User: The target is a bacterial DUF1330 domain-containing protein: MAVFIVSRVDIAEPERMVEYMRAAPATVEAFGGRYVVRTGNIEVIEGTATCDRMVVLEFPTREQALAWYHSELYRPLRDLRWQVAKASILLLDASAVPAS
The starting design is this nanobody: EVQLVESGGGLVQPGGSLRLSCAASGRTSSIAYMAWYRQAPGKGRELVAGIDSSGSTNYADSVKGRFTISRDNAKNTLYLQMNSLRPEDTAVYYCAAVTLKRDDDNPTQWIATLYWGQGTLVTVSS

Structure prediction before any mutation:
């Protein structure tokens, strides 16, 4: 069952964030994930909430998504991201789509 | 550079077992993660199982309870024990490794590199 990791990111240190953005994709791929959305081009259609970047990752399973996030492989990049950005990260289970 | 060489593929009947091996050579000390992928004819490549440097494992749902990933750090070798094989397991199996290290020239930068082996064919057929 496919799952998605949705991240809203506000970047404090853009130059160091580029380092994270360059290295992170190999770690995502290593756990079977892929980038579905990766953009800084965000238009507010309703409301006032925005962010500097949005990322949507797709993983084959919840187990693989969480294994990636908590892995020793990702940990140094996660630590870097914590230093240079503030993120809100959600895991979405696409298999549970309501009828309405 | 890291080189990966798979072996152990072959023809096996449904319900049978195989053990795949992947020998890693070169600059293996920076390997932080290893995995097995597979690609059936006309299909995309999918993650089968992975193992990190702490020994933590993950598996695709389709192989849980049947396949076991392991590594021998002394031999720099990754294994996949495949039990209760089904025709749907027929594929070329690829070893993968990820290195994560600081750049020698600019040690504030991380370099992550994904390496692939050439693959070994597993055919499950009566």
């Amino acid at each position: 069952m496919a799952v998605f990791i949705v991240s809203r990111v506000d970047i404090a240190e853009p130059e160091r964030m580029v380092e994270y953005m360059r290295a992170a994709p190999a770690t995502v791929e290593a756990f079977g994930g892929r980038y579905v959305v990766r953009t800084g081009n965000i238009e507010v259609i309703e409301g006032t909430a925005t962010c500097d970047r949005m990322v949507v990752l797709e993983f084959p399973t919840r187990e693989q998504a969480l294994a990636w996030y908590h892995s020793e492989l990702y940990r140094p990049l996660r630590d870097l991201r914590w230093q240079v950005a503030k993120a809100s990260i959600l895991l979405l289970d696409a298999s549970a789509v309501p009828a309405s | 550079e890291v080189q990966l060489v798979e072996s152990g593929g072959g023809l096996v009947q449904p319900g049978g077992s195989l053990r795949l091996s992947c020998a890693a050579s070169g600059r293996t000390s920076s390997i932080a993660y290893m995995a097995w992928y597979r690609q059936a004819p006309g299909k995309g490549r999918e993650l089968v199982a992975g193992i990190d440097s702490s020994g933590s494992t993950n598996y695709a749902d389709s192989v849980k309870g049947r396949f076991t990933i392991s590594r021998d750090n002394a031999k720099n070798t990754l294994y996949l024990q495949m039990n209760s094989l089904r025709p749907e397991d027929t594929a070329v199996y690829y070893c993968a490794a990820v290195t994560l290290k600081r750049d020698d020239d600019n040690p504030t930068q991380w370099i992550a590199t994904l390496y692939w082996g050439q693959g070994t064919l597993v055919t499950v057929s009566s």
How does it sit on the target?

Model: It lies across a mostly helical surface. Binder Tyr33 and Tyr37 hydrogen-bond to the target's backbone around Ala30, while CDR3 covers target Leu73, Pro76 and Leu77. Numbering is sequential along each chain, not by an antibody scheme. All structures and outcomes here are predicted, not measured.

User: In CDR3, Thr108 grazes target Glu19. Does Thr108Lys favour or disfavour binding?

Model: It is predicted to do neither. Despite its opposite charge, the lysine finds no lasting contact. The starting design remains the baseline, the best so far, on which each trial builds.

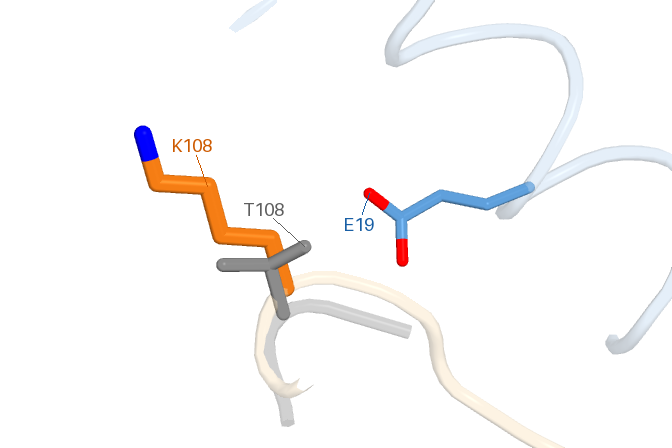
Thr108Lys near target Glu19, with the old side chain gray, the new one orange and target residues blue. Only one of the repeated predictions is pictured each time, with dashes for its possible hydrogen bonds; the description keeps to bonds found in a majority of the models.

User: Tyr59 in CDR2 brushes target Glu63 and Gln64, and Val98 in CDR3 rests on target Leu73. Does Tyr59Asp with Val98Met make a stronger partner?

Model: No, a far weaker one is predicted, and both swaps are dropped. No reliable pose emerges. Aspartate might repel target Glu63, but neither swap can be blamed alone.

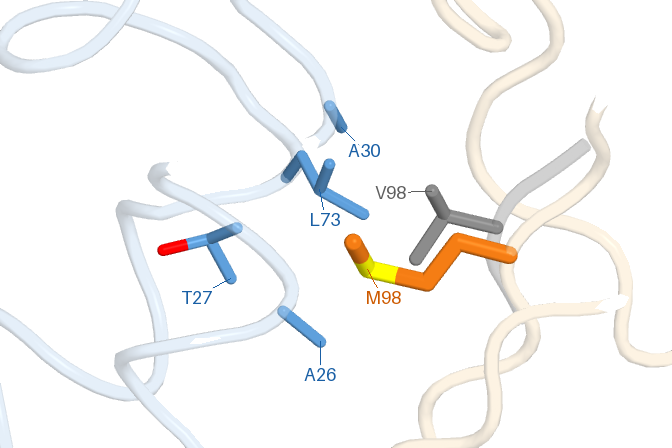
Val98Met with target Ala26, Thr27, Ala30 and Leu73.

User: Besides its hydrogen bond, Tyr33 in CDR1 lies against target Ala30, Phe31 and Leu73. Rate Tyr33Leu: helps, hurts or neutral?

Model: It hurts predicted binding, so tyrosine stays. The binder's placement becomes uncertain, plausibly because leucine offers neither the broad ring nor the hydrogen-bonding hydroxyl.

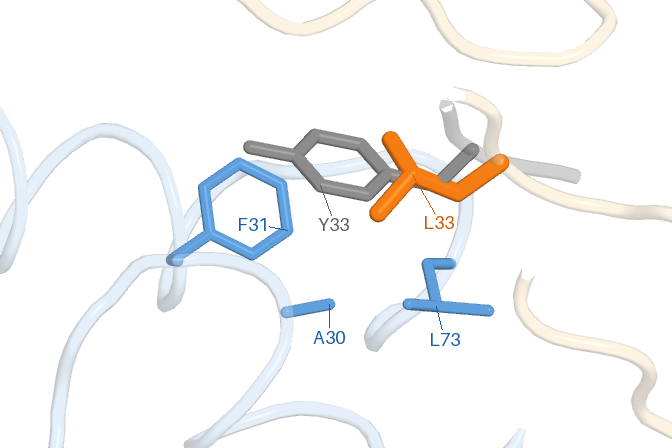
Tyr33Leu with target Ala30, Phe31 and Leu73.

User: Leu100 in CDR3 touches target Leu73 and Pro76. Could Leu100Tyr, with Tyr33Ile at the position just discussed, tighten the hold?

Model: No, the modelled hold is much looser, and the baseline stands. There is no dependable pose to read. Isoleucine cannot make Tyr33's hydrogen bond, though this trial doesn't separate the two swaps.

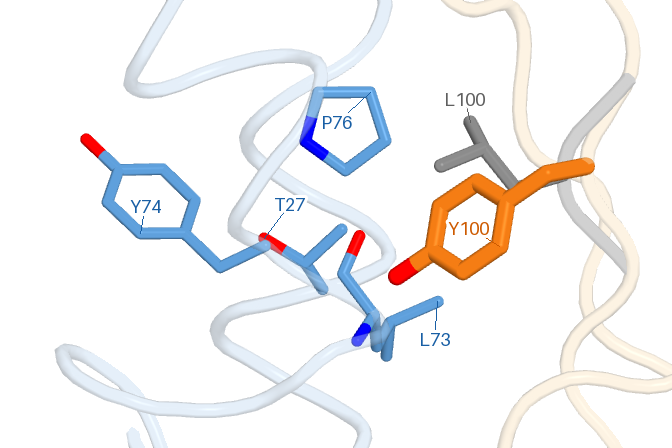
Leu100Tyr, laid onto the earlier design's pose, with target Thr27, Leu73, Tyr74 and Pro76.

User: Trp110 in CDR3 covers target Pro76 and Leu77. Comment on how Trp110Asp affects binding.

Model: It disfavours binding in the prediction and is discarded. The complex takes no clear shape, probably because a charged carboxylate is costly to bury against nonpolar side chains.

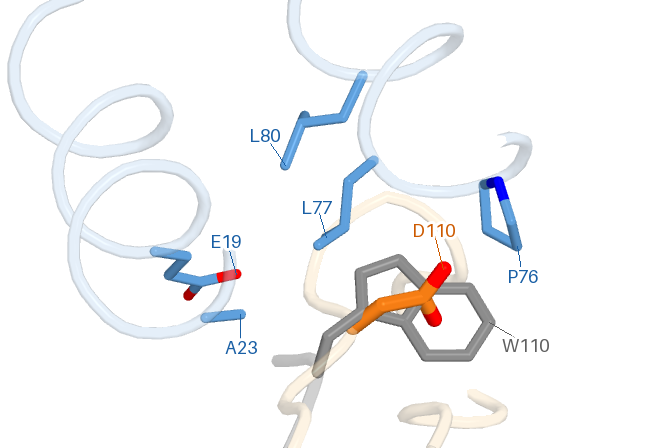
Trp110Asp with target Ala23, Pro76, Leu77 and Leu80.

User: Back at the leucine on target Leu73 and Pro76, does Leu100Trp give the target a stronger partner?

Model: No, it is computed to be weaker, so leucine stays. The pose is unresolved, but the large, rigid ring may fit poorly in a space that suits leucine.

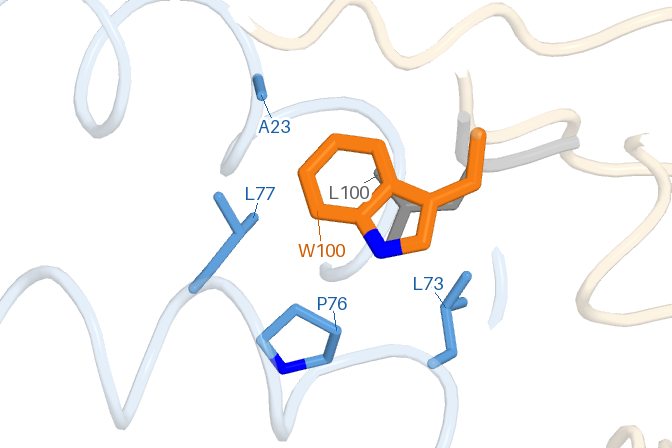
Leu100Trp with target Ala23, Leu73, Pro76 and Leu77.

User: How would you rate Trp110Ile, replacing the ring over target Pro76 and Leu77?

Model: Neutral, as predicted, leaving the baseline unchanged. Isoleucine touches the same residues, which suggests that this spot needs nonpolar contact more than an aromatic ring.

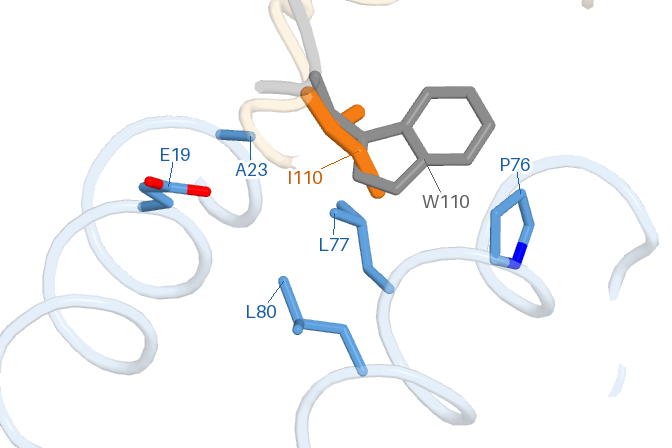
Trp110Ile with target Ala23, Pro76, Leu77 and Leu80.

User: Asp52 in CDR2 only skims target Ser71 and Glu72. Could Asp52Asn give a tighter hold?

Model: No, a far looser one is predicted, so aspartate stays. No trustworthy pose forms, and such faint original contacts don't explain so large a loss.

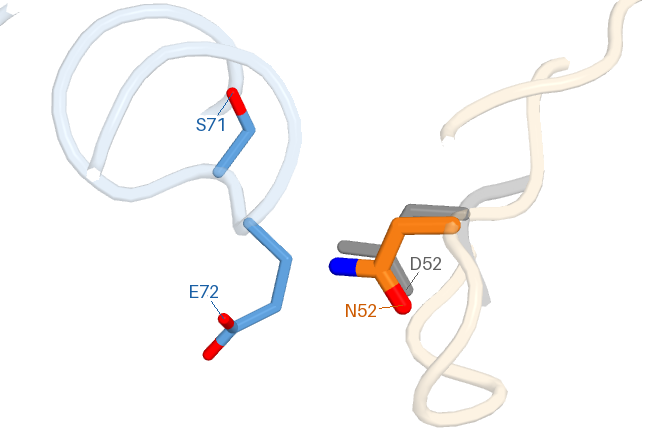
Asp52Asn with target Ser71 and Glu72.

User: Leu100Val shortens the side chain meeting target Leu73 and Pro76. Is that favourable or unfavourable?

Model: Unfavourable for predicted binding, and it is not kept. The binder has no settled placement. Valine may fall short of the surface, and since tryptophan also loses ground, size and shape seem to matter here.

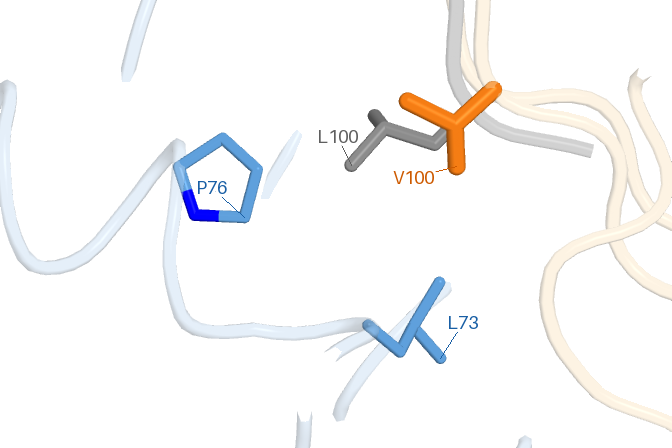
Leu100Val, laid onto the earlier design's pose, with target Leu73 and Pro76.

User: Leu114 in CDR3 leans on target Glu29. Does Leu114Ile make a stronger partner than the baseline?

Model: Yes, a stronger one is predicted, and it becomes the baseline. Isoleucine keeps that contact and adds target Ala26, while binder Leu100 gains target Leu77. Branching closer to the backbone probably fits this helix better.

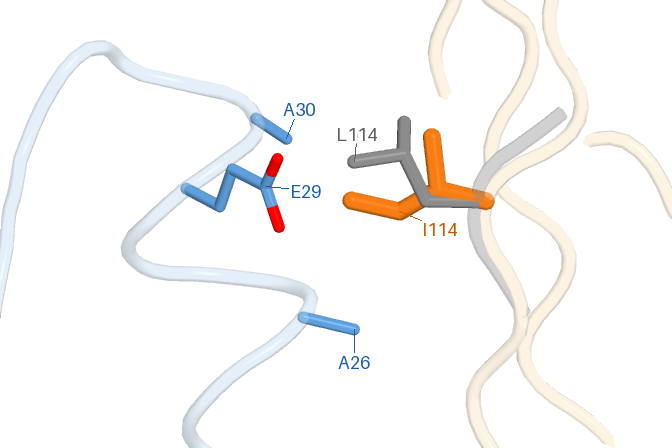
Leu114Ile with target Ala26, Glu29 and Ala30.

User: Asn58 in CDR2 sits against target Phe31. Does Asn58Val help, hurt or make no difference?

Model: It helps modelled binding and joins Leu114Ile in the baseline. Valine touches target Phe31, Glu63, Gln64 and Ala67. A compact nonpolar group likely suits the ring and neighbouring carbon atoms better than a polar amide does.

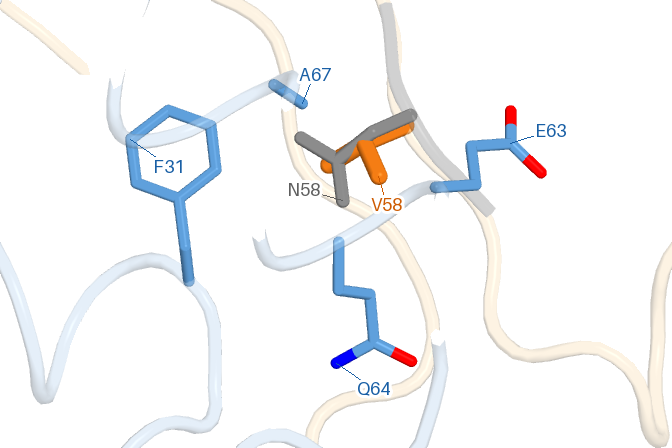
Asn58Val with target Phe31, Glu63, Gln64 and Ala67.

User: Could Val98Tyr, enlarging a residue that rests on target Leu73, tighten the hold?

Model: No, the expected hold stays similar, so valine remains. Tyrosine adds target Ala30, and binder Ala32 settles against target Leu73. However, binder Tyr37 loses its hydrogen bond to target Glu29, binder Ile114 leaves that same residue, and binder Gln109 leaves target Glu19. Gains and losses appear to cancel.

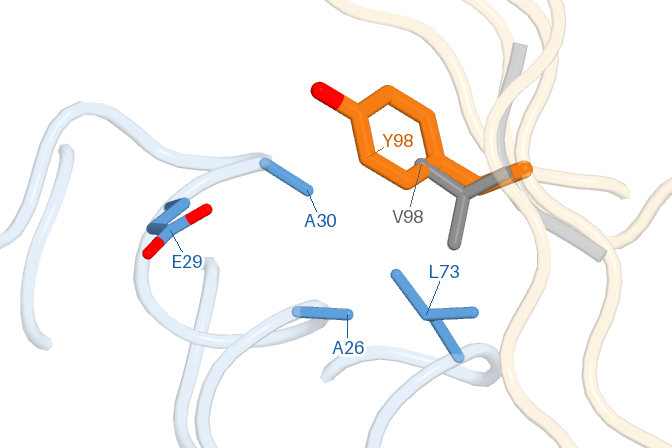
Val98Tyr with target Ala26, Glu29, Ala30 and Leu73.

User: Tyr33 spans target Ala30, Phe31 and Leu73, while Asn106 in CDR3 has no stable contact. Does Tyr33Arg with Asn106Asp favour binding?

Model: The pair is predicted to disfavour it, and neither is kept. Arginine retains the backbone hydrogen bond and target Phe31, but no longer packs against target Ala30 or Leu73. Other contacts shift: binder Arg102 gains a salt bridge to target Glu19, for instance, while binder Leu47 and Val58 lose target Gln64 and Ala67 respectively. Losing the ring may be the cost, but that swap isn't isolated.

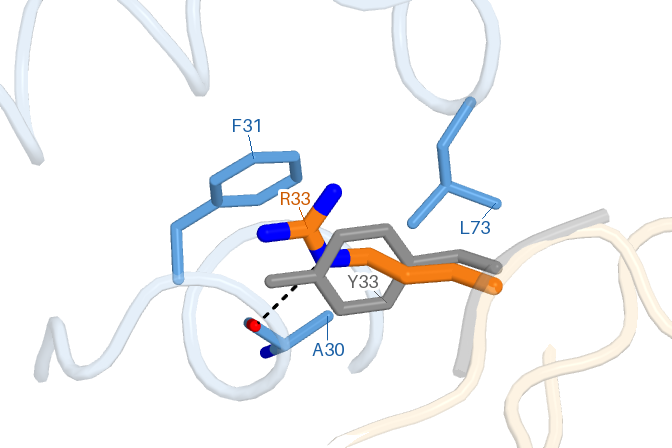
Tyr33Arg with target Ala30, Phe31 and Leu73.

User: Ser54 in CDR2 just reaches target Glu72. Does Ser54Phe make a stronger partner?

Model: No, an equivalent one by prediction, so serine stays. The ring lies against target Glu72, but a charged loop residue probably offers it little nonpolar surface.

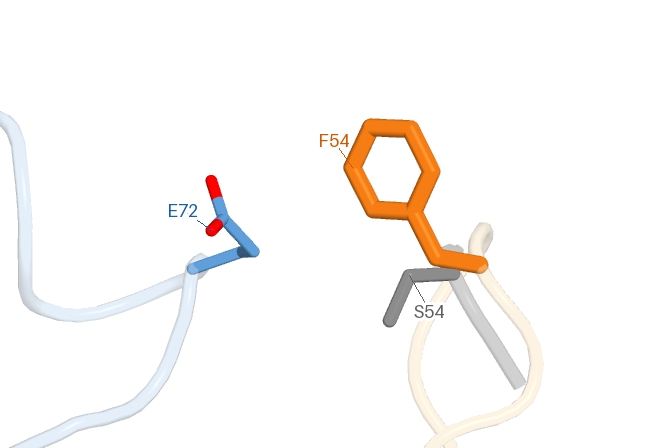
Ser54Phe with target Glu72.

User: Ala32 in CDR1 grazes target Leu73, and Trp110 covers target Pro76 and Leu77. Rate Ala32Lys with Trp110Met.

Model: The pair helps predicted binding, and both enter the baseline. Lysine rests on target Leu73, presumably through its carbon chain, while flexible, nonpolar methionine keeps target Pro76 and Leu77. Either swap, or both, could supply the gain.

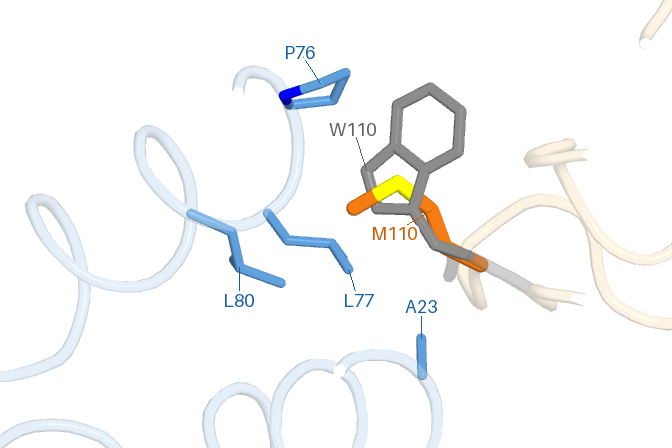
Trp110Met with target Ala23, Pro76, Leu77 and Leu80.

User: Binder Asp52 now lies against target Glu72, and Ile114 against target Ala26 and Glu29. Could Asp52His with Ile114Asn give a tighter hold?

Model: No, the computed hold is far looser, and both are dropped. No convincing pose appears. Replacing the aspartate was costly before, and asparagine may spoil isoleucine's nonpolar fit, but their shares are unknown.

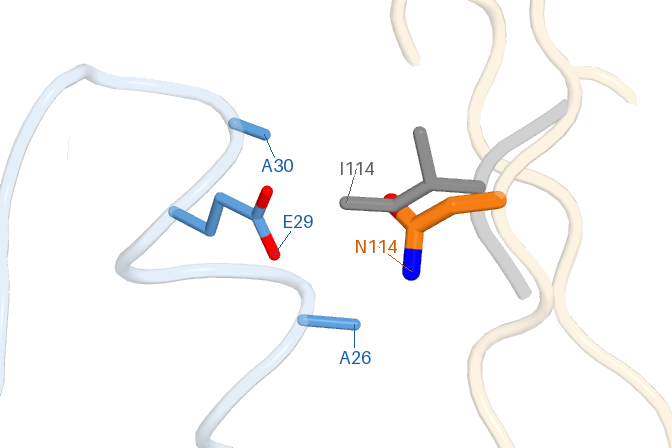
Ile114Asn, laid onto the earlier design's pose, with target Ala26, Glu29 and Ala30.

User: Which design comes out best overall?

Model: The one carrying Ala32Lys, Asn58Val, Trp110Met and Leu114Ile: EVQLVESGGGLVQPGGSLRLSCAASGRTSSIKYMAWYRQAPGKGRELVAGIDSSGSTVYADSVKGRFTISRDNAKNTLYLQMNSLRPEDTAVYYCAAVTLKRDDDNPTQMIATIYWGQGTLVTVSS
It is predicted to bind far better than the start, with a confidently modelled interface.

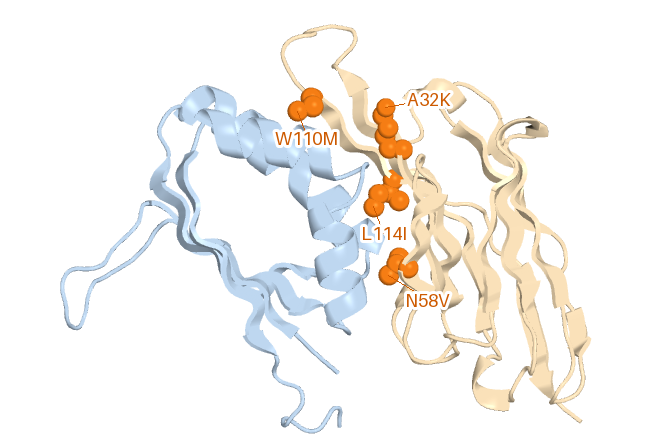
The final complex, with the target pale blue, the binder pale orange and side chains that differ from the start as orange spheres.

User: What does this target want from a binder?

Model: The predictions favour closely fitted nonpolar side chains around backbone hydrogen bonds. Binder Tyr33 and framework Tyr37 supply those bonds, and every variant replacing Tyr33 fares worse, alone or paired. Valine suits binder position 58, which shares target Phe31 with framework Leu47, and isoleucine suits position 114 against target Ala26 and Glu29.

Over target Pro76 and Leu77, the predictions favour leucine at binder position 100 and a nonpolar residue at 110, where tryptophan and isoleucine are comparable. Methionine there, together with Lys32 on target Leu73, does better. Binder Lys64 and Arg102 form salt bridges to target Glu63 and Glu19, though no swap tests their worth.

The predictions argue against aspartate at binder position 110, shrinking or enlarging Leu100, and replacing Asp52, however modest its contacts look. Added rings at 54 or 98 make more local contact without improving predicted binding.